# Designing an antibody Fv against a DUF4911 protein

The target is a DUF4911 domain-containing protein from Candidatus Binataceae. Its binding site is mostly helical, with adjoining strand and loop residues.

Target sequence: MDMKSNDRHDDPAASASAGPAIKSVLFWIEPRKMTLFKAIIESYDNLATLRTEDPIHHRLRLYYGIESEADVMDLLDRIAAEFLLRRLE

Starting antibody: VH: EVQLQQSGAEIVRSGASVKLSCAASGFGNSYAIVHWVKQRPEQGLEWIGWILLQFGDTAYAPKFQGKATMTADTSSNTAYLQLSRLTSEDTAVYFCNGFIRLPGRPYMRYWGQGTTLTVSS VL: DVLMTQTPLSLPVSLGDQASISCRSSQSLLNNGFGIYLEWYLQKPGQSPKLLIYKVSNRASGVPDRFSGSGSGTDFTLKISRVEAEDLGVYYCFQRQQYPFTFGGGTKLEIK

Predicted structure:
Amino acid sequence: MDMKSNDRHDDPAASASAGPAIKSVLFWIEPRKMTLFKAIIESYDNLATLRTEDPIHHRLRLYYGIESEADVMDLLDRIAAEFLLRRLE
Amino acid sequence: EVQLQQSGAEIVRSGASVKLSCAASGFGNSYAIVHWVKQRPEQGLEWIGWILLQFGDTAYAPKFQGKATMTADTSSNTAYLQLSRLTSEDTAVYFCNGFIRLPGRPYMRYWGQGTTLTVSS
Amino acid sequence: DVLMTQTPLSLPVSLGDQASISCRSSQSLLNNGFGIYLEWYLQKPGQSPKLLIYKVSNRASGVPDRFSGSGSGTDFTLKISRVEAEDLGVYYCFQRQQYPFTFGGGTKLEIK
Repeated sequence: MDMKSNDRHDDPAASASAGPAIKSVLFWIEPRKMTLFKAIIESYDNLATLRTEDPIHHRLRLYYGIESEADVMDLLDRIAAEFLLRRLE
Repeated sequence: EVQLQQSGAEIVRSGASVKLSCAASGFGNSYAIVHWVKQRPEQGLEWIGWILLQFGDTAYAPKFQGKATMTADTSSNTAYLQLSRLTSEDTAVYFCNGFIRLPGRPYMRYWGQGTTLTVSS
Repeated sequence: DVLMTQTPLSLPVSLGDQASISCRSSQSLLNNGFGIYLEWYLQKPGQSPKLLIYKVSNRASGVPDRFSGSGSGTDFTLKISRVEAEDLGVYYCFQRQQYPFTFGGGTKLEIK
């Protein structure tokens, strides 16, 4: 089964990296913003995958390849305050 | 190419309502959060609220609850600010501004040119 | 509400001087794990505000490196290392951390 969820490239530096090819961030979200946040994330092709980690406590995990980290963090910088996100890890 | 074009200046009687517009272009399929900001003559800036154009979700500063109503038209990508029961305190320039994320685009906040509202007695 | 207090209200300078503008919040701007959303804007006469600094210390696109921001907790500072004529206008800090979002009262940078 192909594990290409991380969109890894043939970069020699990336091949030598000790860090994981796929990273994640766990956060709490205001419950009433969850569906909207999912829609926003899903509007971007191959940026990140959002999963509900704990639906009872409204915890979401966003998975992304290391090559997309800068773009993911930039998106979160633009909306985390408005959507009342709180990083948990 | 990202632009926020605001509607023209308004002179409106006290007690009436007015609806100001902010048309967004160049966003493509990206979601846009549009903030509204008030600036009275020789006063600072006040945050009114924001609206998410694609879904109509809003947040308001408490002092503008009941005074301001933000709406959006997704087909024209336009945000609206309606101000009701106008008084002289509503005489101000109103700005819209937005933050969007487009892959490969610089970190920028885009501002409309402002709409001057004058409330006459 | 988080009150943002700027000092000084007016800052007369000569071109080429260093300028320093302070912004103090009435309560600590707490990091939500993604950052502290403290911003600086410049508004020139007759123009819309322009974003200079975001997340305390990051320059927005196109902003010259003579602008720098710093701070934490309740105390934040914008510095301009060598003031140029194009830098004149009113500077505002803005917190986008806690509802309602609030601006400072402004600091007018003007020529002596």

Structures and outcomes alike are computed: a prediction, not an assay, settles each comparison. Antibody residues carry H: (heavy chain) or L: (light chain), and target residues have no prefix. Numbering is sequential along each chain. Each variant is made from the working design, the best so far.

## 1. H:I100K and L:K55R

Is the variant with H:I100K and L:K55R predicted to bind more strongly?

No, it appears comparable. L:R55 preserves the salt bridge to D77, suggesting that either positive side chain suits this aspartate. In CDR-H3, H:K100 loses a backbone hydrogen bond to R78. The starting antibody remains the working design.

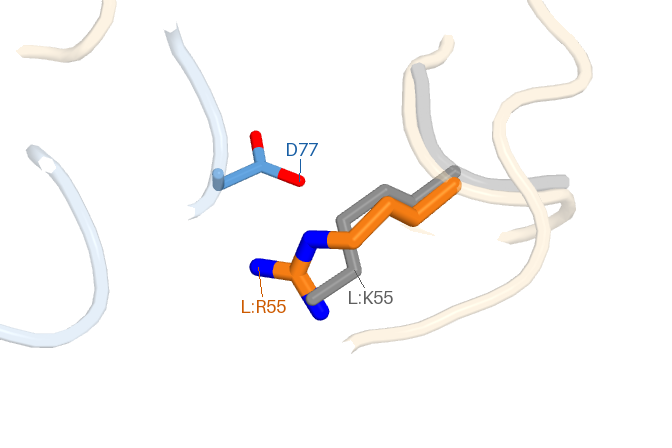
L:K55R beside D77, with the old side chain gray, the new one orange and target residues blue. Each close-up shows one of several predicted models, with close polar atoms joined by dashes; the text goes by what most predictions agree on, which may be fewer bonds.

## 2. H:Y31F and H:R101E

True or false: with H:Y31F and H:R101E, the antibody is expected to bind less well.

False; it is predicted to bind better. In CDR-H1, H:F31 still rests against I40 and adds S43. H:E101 trades arginine's packing and D71 salt bridge for a backbone hydrogen bond to Y44. Removing a positive charge near R78 may help, though neither mutation is tested alone. Both are carried forward.

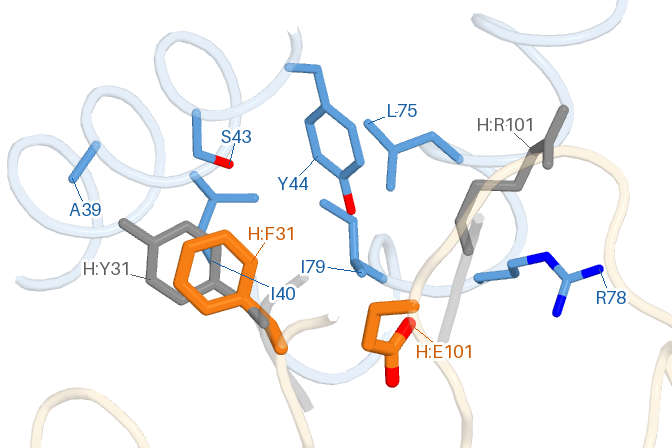
H:R101E and H:Y31F with I40, S43, Y44, L75 and R78.

## 3. L:F34Y, L:Y37P and L:R96G

Do L:F34Y, L:Y37P and L:R96G improve predicted binding?

No, it is predicted to be far worse. L:Y34 keeps the same partners, but L:P37 loses the hydrogen bonds to D77 and the packing against A81, while L:G96 gives up the E82 salt bridge. Leaving these acidic residues with fewer partners is plausibly costly, and proline may also distort CDR-L1. None is kept.

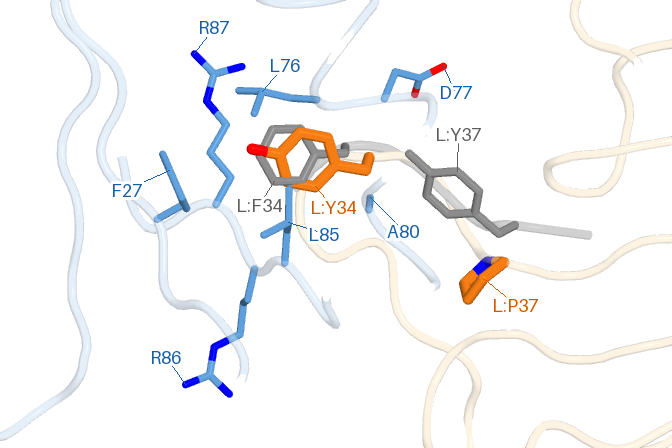
L:F34Y and L:Y37P with L76, D77, A80, L85 and R87.

## 4. H:I100V and L:G33A

Do H:I100V and L:G33A leave predicted affinity intact?

No, predicted affinity drops. H:V100 retains the backbone hydrogen bond to R78, and L:A33, like the glycine, only grazes the target. These contacts explain little. Nearby L:Y37 loses its bond to the D77 backbone, so alanine may shift CDR-L1. The working design stands.

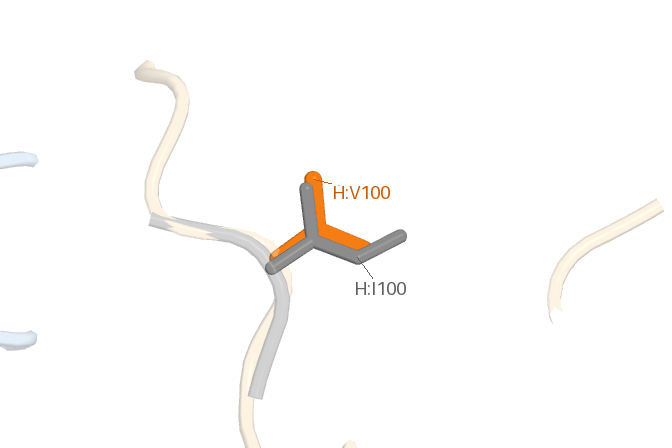
H:I100V, with no target residue close enough to be drawn.

## 5. H:D57Y and H:E101L

Are H:D57Y and H:E101L an upgrade?

Yes, a predicted upgrade. In CDR-H2, H:Y57 lies against K33 as well as L36. H:L101 keeps the backbone bond to Y44 and adds packing against R78 and I79. Lysine and arginine have long hydrocarbon stems, which probably welcome these less polar neighbours. Elsewhere, H:P103 reaches D74 and L75, and H:R109 forms a salt bridge with E82. Both mutations join the working design.

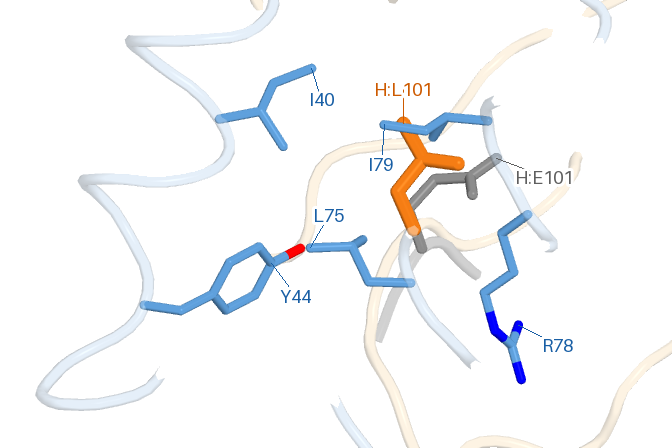
H:E101L with I40, Y44, L75, R78 and I79.

## 6. H:L52Q, H:Y57D and L:Y99M

Suppose H:L52Q, H:Y57D and L:Y99M were present. Would the antibody be a poorer binder?

Yes, it is predicted to be poorer. H:D57 exchanges packing against K33 for a salt bridge, H:Q52 puts a polar side chain against L36, and L:M99 loses contact with E82. The surface around L36 may prefer hydrophobic cover, although the causes cannot be separated. The variant is dropped.

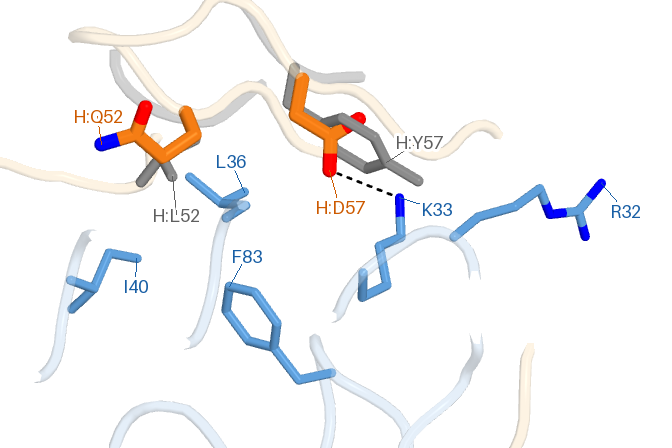
H:Y57D and H:L52Q with R32, K33, L36, I40 and F83.

## 7. H:L101G and L:Y99D

Is the variant with H:L101G and L:Y99D predicted to bind more strongly?

No, its modelled binding is weaker. H:G101 preserves the backbone bond to Y44 but has no side chain to cover R78 and I79. L:D99 loses tyrosine's contacts with E82 and may be repelled by that glutamate. Either change could matter, and neither is kept.

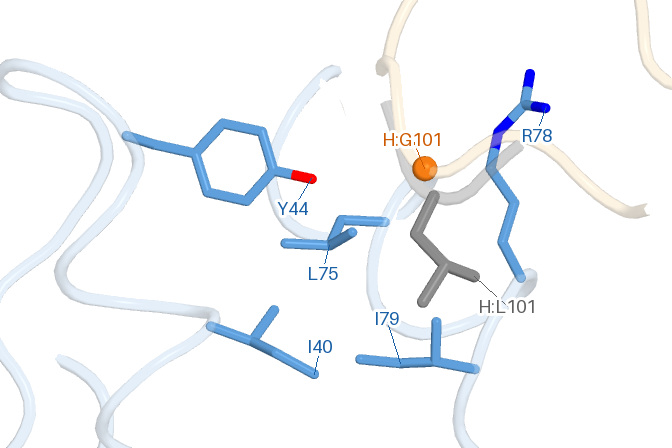
H:L101G with Y44, L75, R78 and I79.

## 8. H:W50F, H:R105G and L:Y37F

True or false: with H:W50F, H:R105G and L:Y37F, predicted binding falls below that of the working design.

False; it is expected to bind about as well. H:F50 leaves K33 but stays against E82, and H:G105 still bonds to R78 through its backbone. L:F37 loses the D77 hydrogen bonds yet covers A80 and A81. Compared with proline in variant 3, this hints that the ring matters more than its hydroxyl. The working design is unchanged.

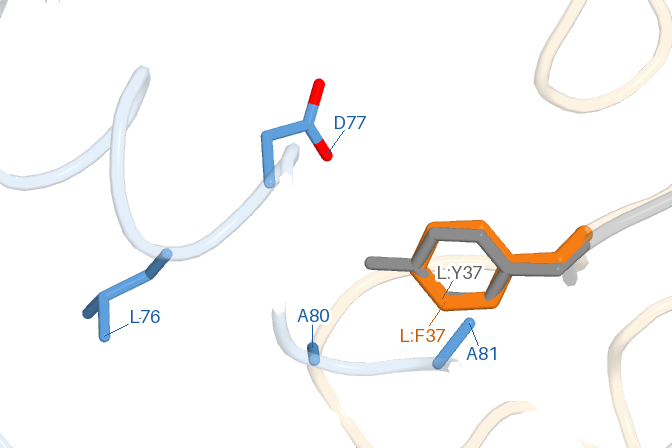
L:Y37F with L76, D77, A80 and A81.

## 9. H:F99S and L:F34Y

Do H:F99S and L:F34Y make the antibody bind better?

No, it is predicted to bind worse. The small H:S99 loses the ring's packing against R78, and H:L101 also slips off that residue. L:Y34 loses F27 and R86, perhaps because a hydroxyl fits poorly into this largely hydrophobic patch. Both mutations are set aside.

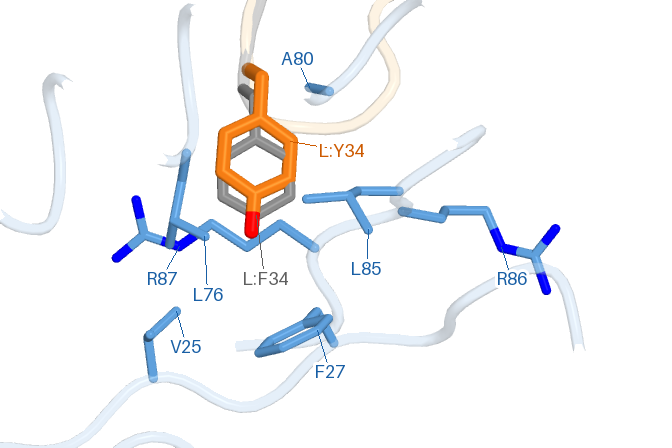
L:F34Y with F27, L76, A80, L85, R86 and R87.

## 10. H:F31L and L:Y99T

Do H:F31L and L:Y99T leave predicted affinity intact?

Yes, predicted affinity is about the same. H:L31 loses S43 but still offers I40 a hydrophobic partner. In CDR-L3, L:T99 makes no lasting contact, suggesting that tyrosine's hold on E82 and L84 is dispensable. The working design stays as it is.

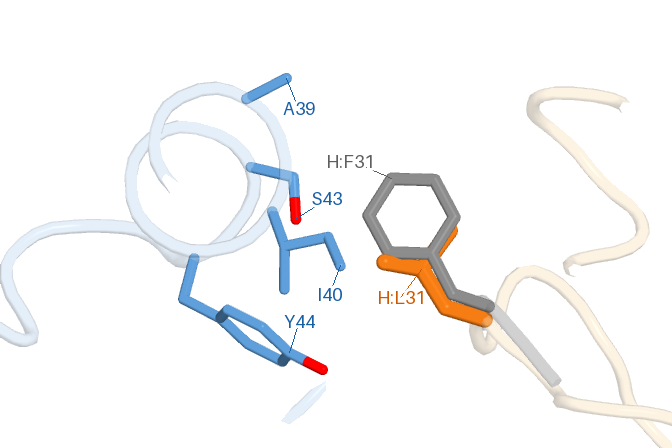
H:F31L with A39, I40, S43 and Y44.

## 11. L:G33R and L:F101I

Are L:G33R and L:F101I an upgrade?

No, a predicted downgrade. L:R33 gains packing against R87 and E89 and a hydrogen bond to the L88 backbone, but L:I101 loses E82. As in variant 4, replacing L:G33 coincides with losing the bond from L:Y37 to the D77 backbone. A shifted loop or the missing ring may outweigh the gains. Neither mutation is retained.

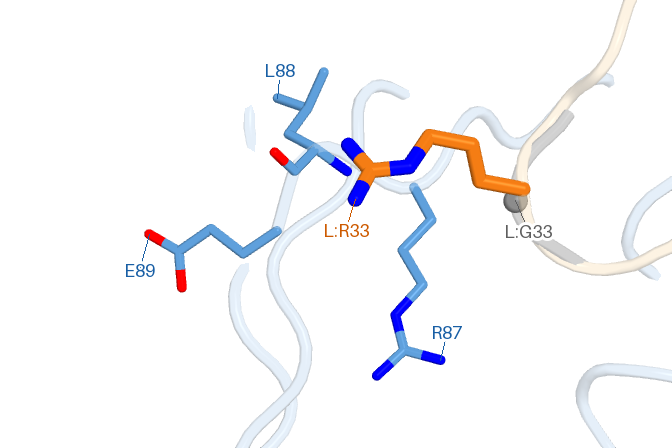
L:G33R with R87, L88 and E89.

## 12. H:L101R and L:R96K

Suppose H:L101R and L:R96K were present. Would the antibody be a poorer binder?

Yes, a poorer one by prediction. H:R101 recovers the D71 salt bridge but gives up leucine's packing against R78 and I79, while H:P103 loses D74 and L75. L:K96 keeps both A81 and the E82 salt bridge, so disturbed CDR-H3 packing seems the likelier cause. The variant is discarded.

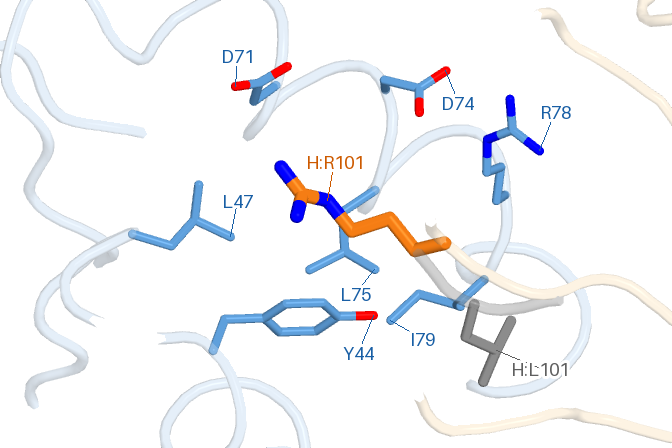
H:L101R with Y44, D71, D74, L75, R78 and I79.

## 13. H:F99Y, H:P103R and L:F34R

Is the variant with H:F99Y, H:P103R and L:F34R predicted to bind more strongly?

No, its computed binding is weaker. H:Y99 adds hydrogen bonds to E82 and the R78 backbone. H:R103 leaves D74 and L75 but gains polar contacts, including a D71 salt bridge. L:R34 pairs with D77, abandoning F27, L76, A80 and L85 and bringing positive charge near R87. Lost packing and repulsion plausibly outweigh the new bonds. None is adopted.

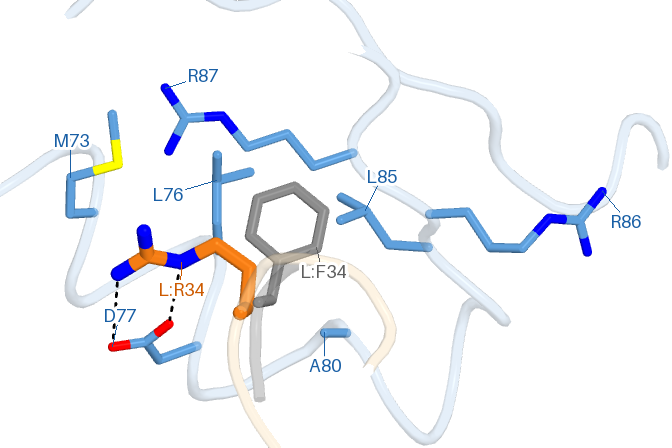
L:F34R with M73, L76, D77, A80, L85 and R87.

## 14. H:F55Y and L:Y99F

True or false: with H:F55Y and L:Y99F, the antibody is expected to bind less well.

False; it is predicted to bind about equally. H:Y55 covers L36 and A39 as phenylalanine does. L:F99 has no stable contact, again suggesting that tyrosine contributes little there. The working design is retained.

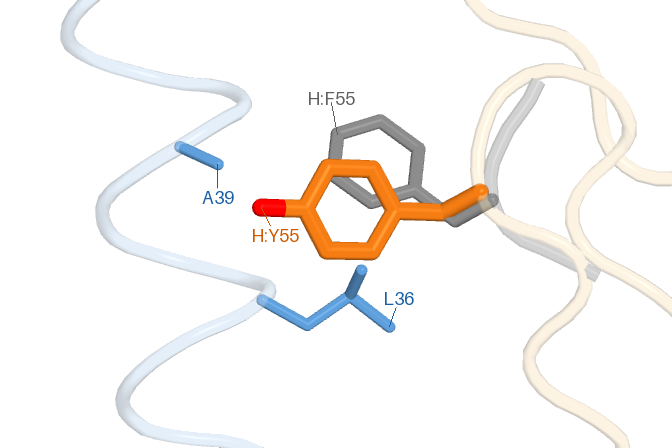
H:F55Y with L36 and A39.

## 15. H:A32L, H:L102E and H:Y107H

Do H:A32L, H:L102E and H:Y107H make the antibody bind better?

Yes, predicted binding goes up. H:L32, like alanine, has no persistent target contact, while H:E102 and H:H107 loosen the packing against Y44 and R78, respectively. Elsewhere, H:F31 gains Y44 and H:L52 gains I40, but H:L101 loses its backbone bond to Y44. The loops may settle differently, but the contacts do not clearly explain the gain. All three mutations are carried forward.

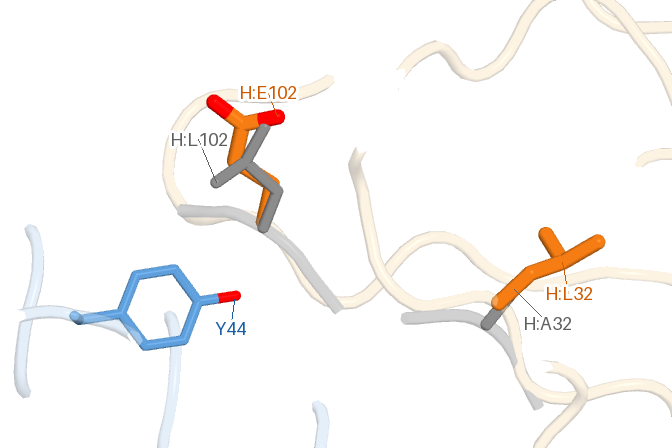
H:L102E and H:A32L with Y44.

## The resulting design

Variant 15 is the best overall, with a confidently modelled interface and far better predicted binding than the start. It carries H:Y31F, H:A32L, H:D57Y, H:R101L, H:L102E and H:Y107H.

Final sequence: VH: EVQLQQSGAEIVRSGASVKLSCAASGFGNSFLIVHWVKQRPEQGLEWIGWILLQFGYTAYAPKFQGKATMTADTSSNTAYLQLSRLTSEDTAVYFCNGFILEPGRPHMRYWGQGTTLTVSS VL: DVLMTQTPLSLPVSLGDQASISCRSSQSLLNNGFGIYLEWYLQKPGQSPKLLIYKVSNRASGVPDRFSGSGSGTDFTLKISRVEAEDLGVYYCFQRQQYPFTFGGGTKLEIK

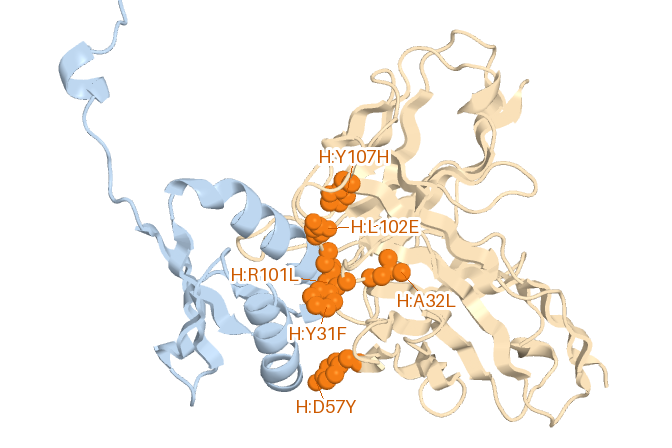
The whole final complex, with the target pale blue, the antibody pale orange and side chains that differ from the start as orange spheres.

## What this target wants from a binder

Because every variant combines mutations, preferences at single positions are inferences. The predictions favor hydrophobic cover on the helices: phenylalanine or leucine at H:31 against I40, leucine at H:52 and aromatic rings at H:55 and H:57 around L36, and H:F99 and H:L101 against R78. They also favor H:L32, H:E102 and H:H107 as a set.

On the light chain, they favor L:F34 in the patch formed by F27, L76, A80 and L85, glycine at L:33, and an aromatic ring at L:37. Positive partners complement the acidic residues: lysine or arginine at L:55 for D77, and L:R96 and H:R109 for E82, which H:H35 and L:F101 also contact. L:99 tolerates threonine or phenylalanine.

The predictions disfavor variants with arginine or glycine at H:101, more polar replacements for H:F99 or L:F34, a side chain at L:33, or the joint loss of the L:37 ring and L:96 charge. Here, a new salt bridge is unlikely to repay the hydrophobic packing it displaces.